Target, a pentapeptide repeat-containing protein or one domain of it: MSYADLSNANLSNADLWNANLKNINLSYANLSHAELGGAILSHADLNNTNLSNAELSWVSCWQDVRGLTIVTVQVDTRRSNNQISYVKEFDIWTTGCFQGTLEELRTSIEKTHKHNEKIRNRYYRVIDFILNEVAE

Starting binder, a 117-residue nanobody: QVQLVESGGGLVQAGDSLRLSCAASGRTDDLTAVGWFRQAPGKERERVASIRLDKDRIDYADSVKGRFTISRDNAKRTLYLQMNTLKPEDTAVYYCAAATKNLGNYWGQGTQVTVSS

Here is the predicted structure of the unmutated complex.
């Protein structure tokens, strides 16, 4: 299925669990309620794709997907994997191996950097920047 | 949120077996899938084996079919990967993974498996 042109396709409720969708054109497709868990979406085109209520577990490295509003910011903590990414269309936040809601991200930051207020505040300022960038 | 801790990695010879374990703690009542991924140096992380819990559907990567077996023990909240007939190309860091129905992706820290010829 990778490299296919499925623009404008009706794939509502499709079972695409673990599917290889690399480089697929899904622009303007209806994927509402689709089960995309574990799918490979590298370089897929999701411009104007309807993903309402889609299952998207284990889809990581969202920066490779086209057609979404994705903001990625480096957080200077002198660590590897210290980028925060936000995917506006799904309200998904990622950093390192974490993926989840904003509330879950805040909890992860508080736990990981419990004893370093300066680092926690740097993460929070980056989150605020991202939220401001996607509000427009 | 769920925490995952892998164990059982190590250095082995080609043809040997290893069994990886993944202990899950925290909130596990909303998991939809569990699985094992691996990442070799310079390569992308790839799925090795997974269980889709709501359908009891097991999937394996083609490179490990017939050699690896994924299983779980719900009472112990533990996921296993039995790796038989290991090859040097199986050398990688192996990650336990869990997915939840909303947006959650959870990964362990990884355990190194090294297969020498």
């Amino acid at each position: 299925m990778s490299y296919a042109d499925l623009s404008n396709a009706n794939l509502s409720n499709a079972d695409l669990w673990n599917a290889n969708l690399k480089n697929i054109n899904l622009s303007y497709a209806n994927l509402s309620h689709a089960e995309l868990g574990g799918a490979i979406l590298s370089h897929a085109d999701l411009n104007n794709t309807n993903l309402s209520n889609a299952e998207l577990s284990w889809v990581s490295c969202w920066q490779d997907v086209r057609g979404l509003t994705i903001v990625t910011v480096q957080v200077d903590t002198r660590r590897s994997n210290n980028q925060i990414s936000y995917v506006k269309e799904f309200d998904i936040w990622t950093t390192g191996c974490f993926q989840g809601t904003l509330e879950e991200l805040r909890t992860s930051i508080e736990k990981t950097h419990k004893h370093n207020e300066k680092i926690r505040n740097r993460y929070y300022r980056v989150i605020d920047f991202i939220l401001n960038e996607v509000a427009e | 949120q769920v925490q995952l801790v892998e164990s059982g990695g190590g250095l082995v010879q080609a043809g040997d077996s290893l069994r990886l374990s993944c202990a899950a703690s925290g909130r596990t009542d909303d998991l939809t899938a569990v699985g094992w991924f691996r990442q070799a140096p310079g390569k992308e992380r790839e799925r090795v084996a997974s269980i889709r819990l709501d359908k009891d559907r097991i999937d394996y990567a083609d490179s490990v079919k017939g050699r690896f077996t994924i299983s779980r023990d719900n009472a112990k909240r533990t996921l296993y990967l039995q790796m038989n007939t290991l090859k040097p190309e199986d050398t990688a860091v192996y990650y336990c993974a869990a997915a939840t129905k909303n947006l959650g992706n959870y990964w362990g820290q990884g355990t190194q498996v090294t297969v020498s010829s």

The site centered on target W58, surrounded by binder A33, F37, S50, A97, A99 and N105. On one side, CDR2 formed salt bridges with target D15 and E35; on the other, CDR3 lay against target I92 and Q99. Residues belong to the binder unless marked as the target's, and numbering is sequential rather than by an antibody scheme.

All structures and binding outcomes here were computed, not measured.

## Mutant 1

A33→W/V34→M/L103→M altered two CDR1 residues near target W58 and a CDR3 leucine resting on target I92. The combination was computed to be unfavorable. No reliable pose emerged, but tryptophan may have been too large for the space A33 occupied.

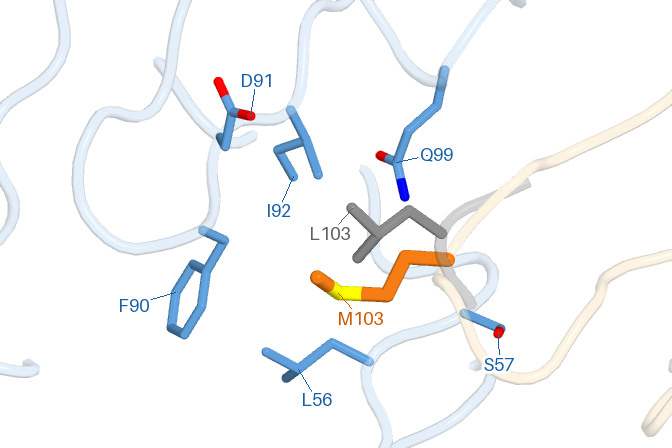
L103→M near target F90, I92 and Q99, with the old side chain gray, the new one orange and target residues blue. These views use one predicted model apiece and draw its polar contacts as dashes; the discussion ignores those that don't recur across predictions.

## Mutant 2

In G35→V/T100→S/N105→S, the glycine had grazed target W58, T100 had hydrogen-bonded through its backbone to target S57, and N105 had gripped target W58 and Q99. A much weaker binder was expected. The pose was uncertain; serine may have been too short to replace N105.

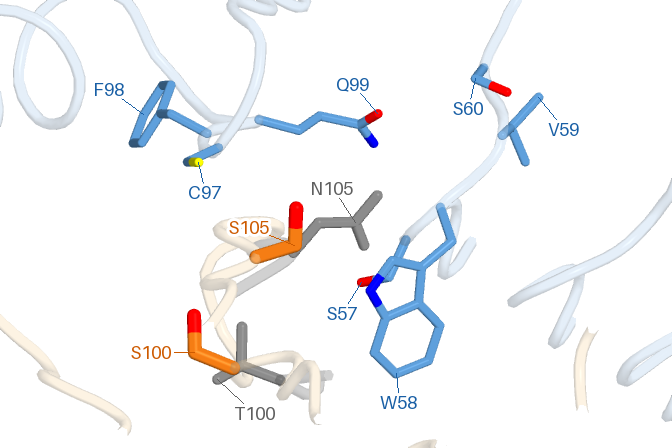
N105→S and T100→S near target S57, W58 and Q99.

## Mutant 3

A33→M/K101→R/L103→M changed the residues against target W17, W58 and I92, plus a lysine with no lasting contact. These swaps were computed to be unfavorable, and the binder could not be placed reliably. As in mutant 1, either a bulkier residue 33 or M103 could have been responsible.

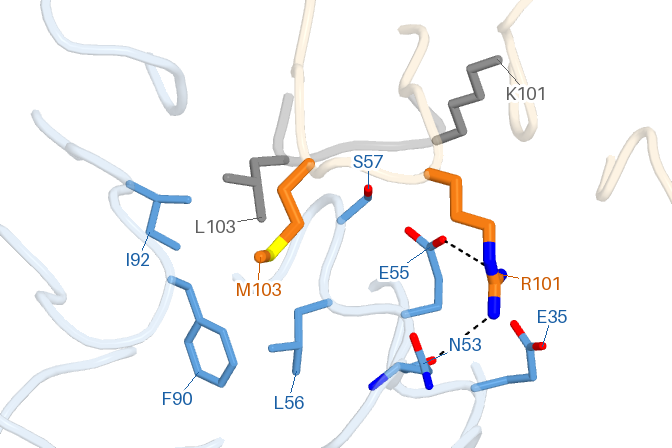
L103→M and K101→R near target E55, L56 and I92.

## Mutant 4

S50→T/L103→V/N105→V put β-branched side chains at positions touching target W58, I92 and Q99. This mutant was expected to be a weaker binder. Its pose was unresolved, though valine's side chain could not have supplied N105's hydrogen bond to the target W58 backbone.

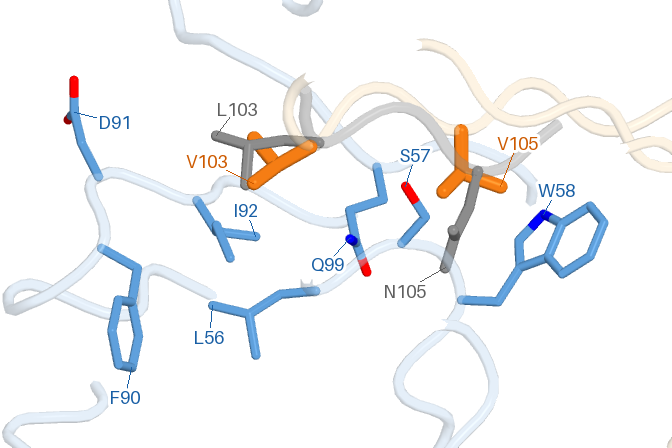
N105→V and L103→V near target W58, I92 and Q99.

## Mutant 5

A33→W/R52→M/A97→Q replaced two alanines against target W58 and the arginine bridging target D15 and E35. The result was computed to be highly unfavorable. With no dependable pose, crowding and lost charge pairing were both plausible causes.

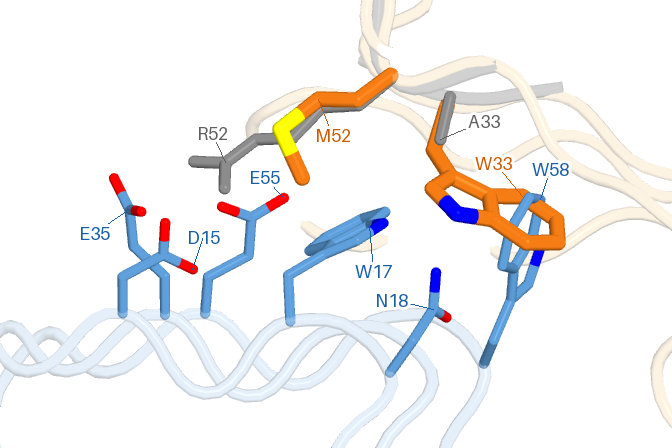
A33→W and R52→M, laid onto the parent's pose, near target D15, W17, E35 and W58.

## Mutant 6

A33→T/R52→N revisited two residues that touched target W17, including that salt-bridging arginine. Predicted binding was essentially unchanged, and the parent sequence was kept. T33 hydrogen-bonded to target E55 and S57 while still touching W58, and N52 hydrogen-bonded to target E35. These bonds may have offset the lost salt bridges.

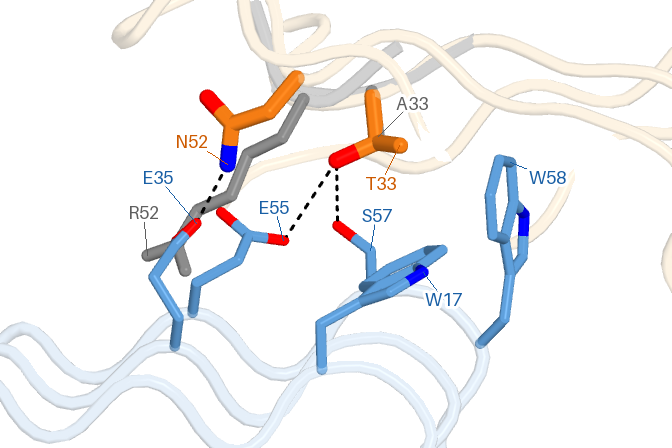
A33→T and R52→N near target E35, E55 and S57, with the old binder laid onto the new pose.

## Mutant 7

G35→L/G104→P replaced glycines that only brushed the target, at W58 and at S57 and Q99, respectively. The pair was computed to be strongly unfavorable and gave no trustworthy pose. Leucine may have crowded target W58, or proline may have distorted CDR3.

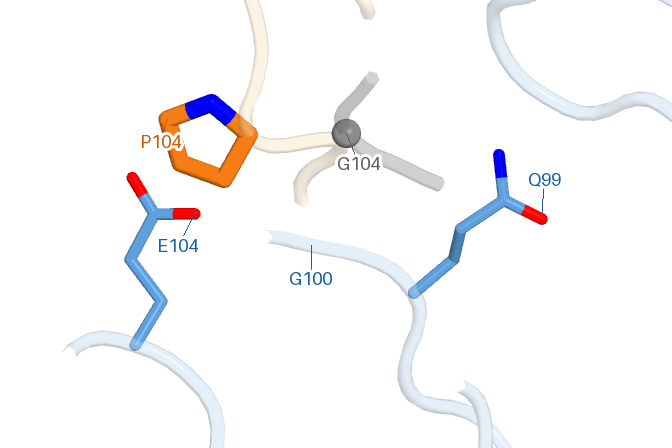
G104→P near target Q99, G100 and E104.

## Mutant 8

V34→G/G35→P changed neighbors in faint contact with target W58. A weaker binder was expected, and no clear pose was found. Glycine and proline both suit β-strands poorly, so the nanobody's own fold may have suffered.

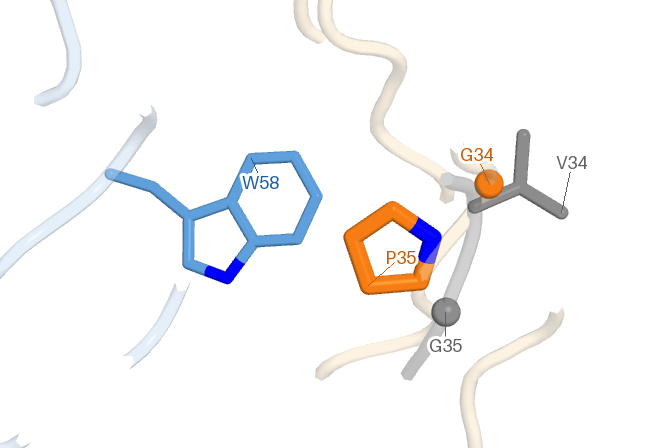
G35→P and V34→G near target W58.

## Mutant 9

G104→I/N105→H replaced the glycine skimming target Q99 and the asparagine bonded to target W58 and Q99. The mutant was expected to be a much stronger binder and became the parent sequence. I104 packed against target G100 and T101, while H105 kept the asparagine's contacts and added a hydrogen bond to target Q99. Extra buried surface and the added bond could both have contributed.

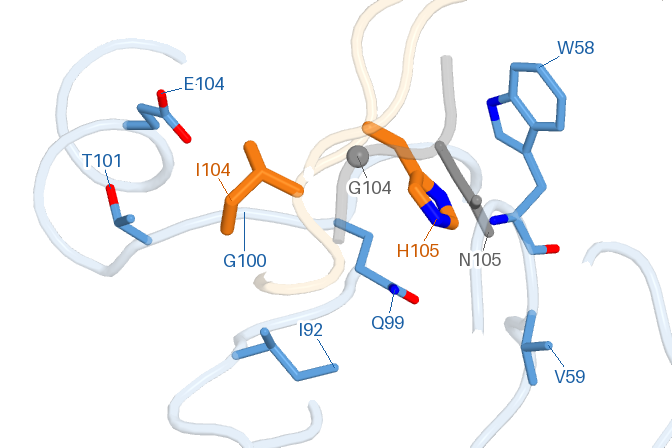
N105→H and G104→I near target W58, Q99, G100 and T101.

## Mutant 10

Before S50→H/A99→I/Y106→R, the two small residues lay against target W58 and the tyrosine hydrogen-bonded to target E104. The swaps were computed to be unfavorable. H50 reached target W17, and R106 and R57 gained salt bridges to target E104 and E35, but H105 lost its bond to the target W58 backbone. Added bulk may have shifted the fit around that tryptophan.

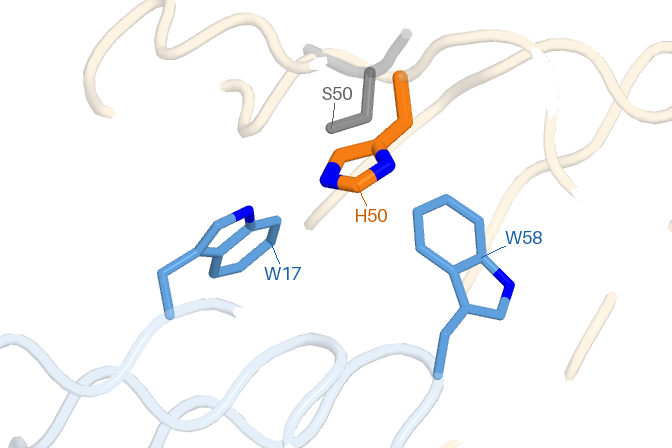
S50→H near target W17 and W58.

## Mutant 11

D54→N/R57→K/L103→G changed an aspartate without steady contacts, an arginine paired with target D15, and the leucine against target L56, F90 and I92. This set was computed to be favorable and was carried forward. G103 kept only the backbone bond to target Q99, and K57 merely grazed target D15. R52 traded target E35 for D15, and T32 gained a hydrogen bond to target E55. The contacts did not clearly explain the gain, though removing a negative charge near an acidic patch may have helped.

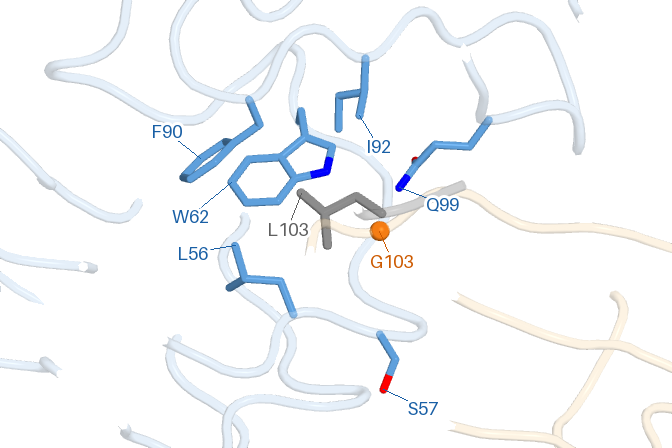
L103→G near target L56, F90, I92 and Q99.

## Mutant 12

T100→Q/K101→S/H105→F altered a threonine with little contact, a lysine now lying along target N53 to L56, and the histidine at target W58. The new sequence was expected to be a weaker binder. S101 lost target N53 and A54, and F105 packed against target W58 without bonding to its backbone. Either loss could have outweighed Q100's backbone bond to target S57.

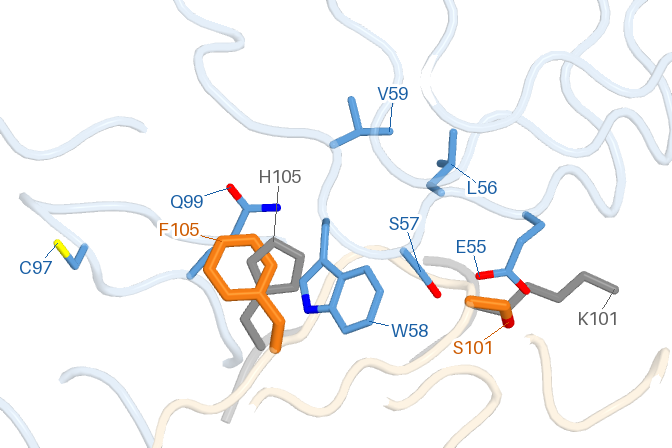
H105→F and K101→S near target E55, L56, W58 and Q99.

## Mutant 13

L31→F/I58→T/N102→R replaced two residues with no consistent contacts and an asparagine at the edge of target L56, F90 and I92. A stronger binder was expected, and this became the parent sequence. R102 formed a salt bridge with target D91 and hydrogen bonds to the backbone of target F90 and D91; R52 also regained target E35. F31 and T58 stayed clear of the target, making R102 the likeliest contributor, although it was not tested alone.

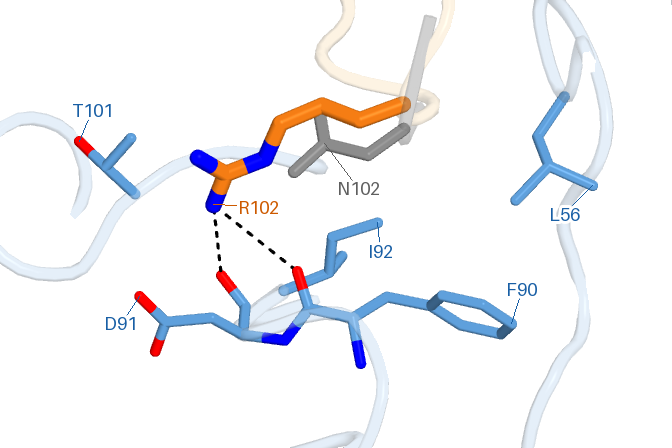
N102→R near target F90, D91 and I92.

## Mutant 14

K101→Y/H105→L/Y106→R changed the CDR3 residues bonded to target N53, W58 and E104, respectively. Together they were computed to be unfavorable. Y101 and L105 lost the bonds to the target N53 and W58 backbones, and R102 lost its salt bridge. R106's new salt bridge with target E104 apparently did not compensate.

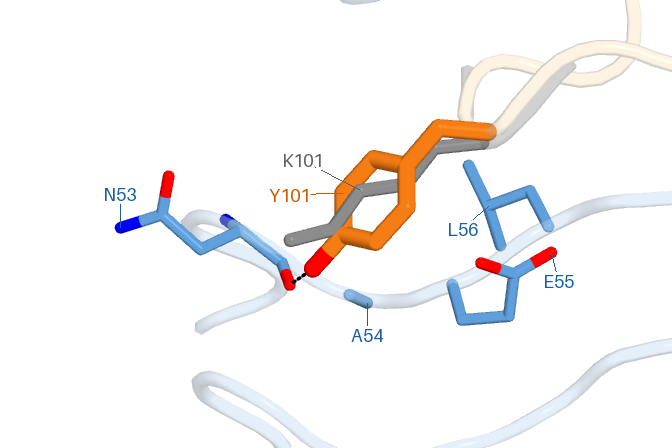
K101→Y near target N53, A54, E55 and L56.

## Mutant 15

A99→K/G103→A/I104→V altered residues touching target S57 and W58, Q99, and G100, respectively. The mutant was expected to be a far weaker binder. No convincing pose was obtained, but a long, charged lysine may have fitted poorly beside target W58.

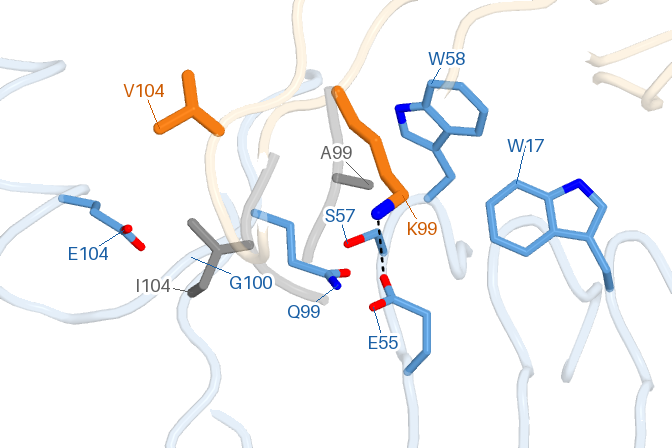
A99→K and I104→V near target S57, W58 and G100.

## Mutant 16

T32→N/R52→P/G103→R replaced residues bonded to target E55, the D15/E35 pair, and Q99, respectively. The change was computed to be highly unfavorable. N32 kept its hydrogen bond and R103 packed against target L56, F90 and I92, but P52 made no salt bridges, and S50 and K101 each lost a hydrogen bond. Proline may have both stripped polar contacts and distorted CDR2.

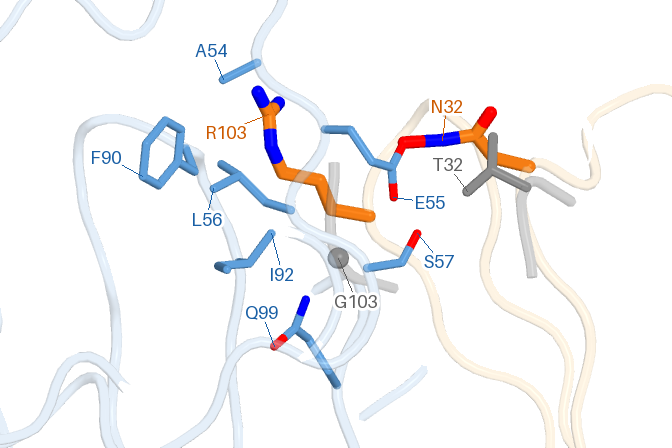
G103→R and T32→N near target E55, L56, F90 and I92.

## Mutant 17

R52→S/I104→T/Y106→S shortened residues contacting target D15 and E35, G100, and E104, respectively. A much weaker binder was expected. S52 retained only packing against target W17, T104 still touched target G100, and S106 had no steady contact. Losses at both ends of the site probably outweighed K57's new salt bridge with target D15.

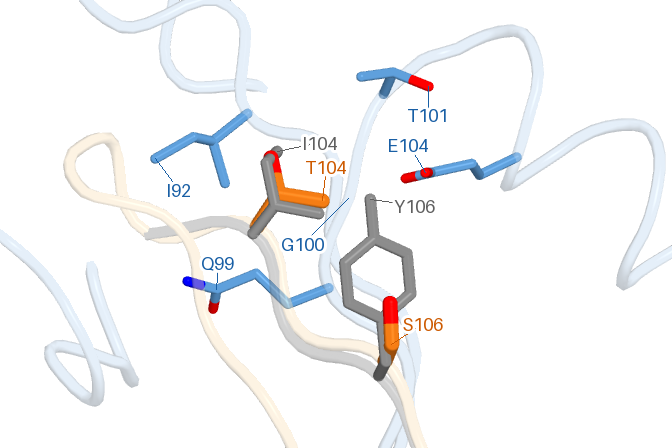
I104→T and Y106→S near target G100, T101 and E104.

## Final design

The best design was mutant 13: QVQLVESGGGLVQAGDSLRLSCAASGRTDDFTAVGWFRQAPGKERERVASIRLNKDKTDYADSVKGRFTISRDNAKRTLYLQMNTLKPEDTAVYYCAAATKRGIHYWGQGTQVTVSS

It carried L31→F/D54→N/R57→K/I58→T/N102→R/L103→G/G104→I/N105→H, had a confidently modelled interface, and was expected to be a much stronger binder than the starting nanobody.

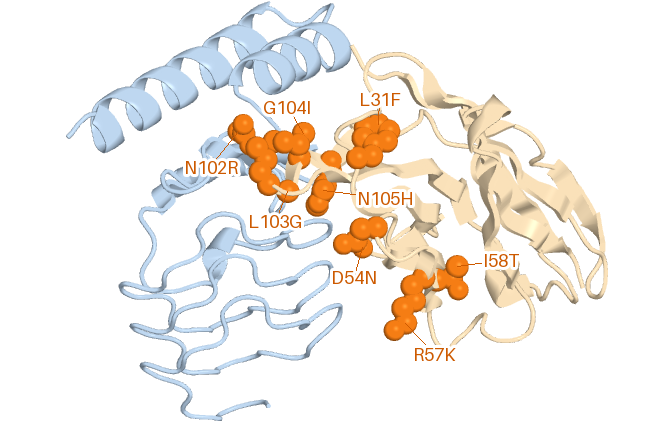
The final complex, with the target pale blue, the binder pale orange and side chains differing from the start as orange spheres.

The predictions favored a compact pocket for target W58, lined by A33, F37, R47, S50, A97 and A99. Threonine was tolerated at 33 alongside R52→N, but every mutant with a large substitution at 33, 35, 50, 97 or 99 fared worse.

In CDR3, they favored K101 reaching the target N53 backbone, R102 pairing with target D91, hydrophobic I104 over target G100, and Y106 against target E104. Position 103 did not need a side chain. At 105 they preferred histidine, which both packed and hydrogen-bonded; mutants with serine, valine, phenylalanine or leucine there lost ground. On the acidic flank, the best design used R52 and K55 against target D15 and E35, and T32 against target E55.

Since swaps always came in groups, these preferences remain inferences. The predictions argued against crowding target W58, introducing prolines near the interface, and giving up hydrogen bonds to the target's backbone in exchange for contacts elsewhere.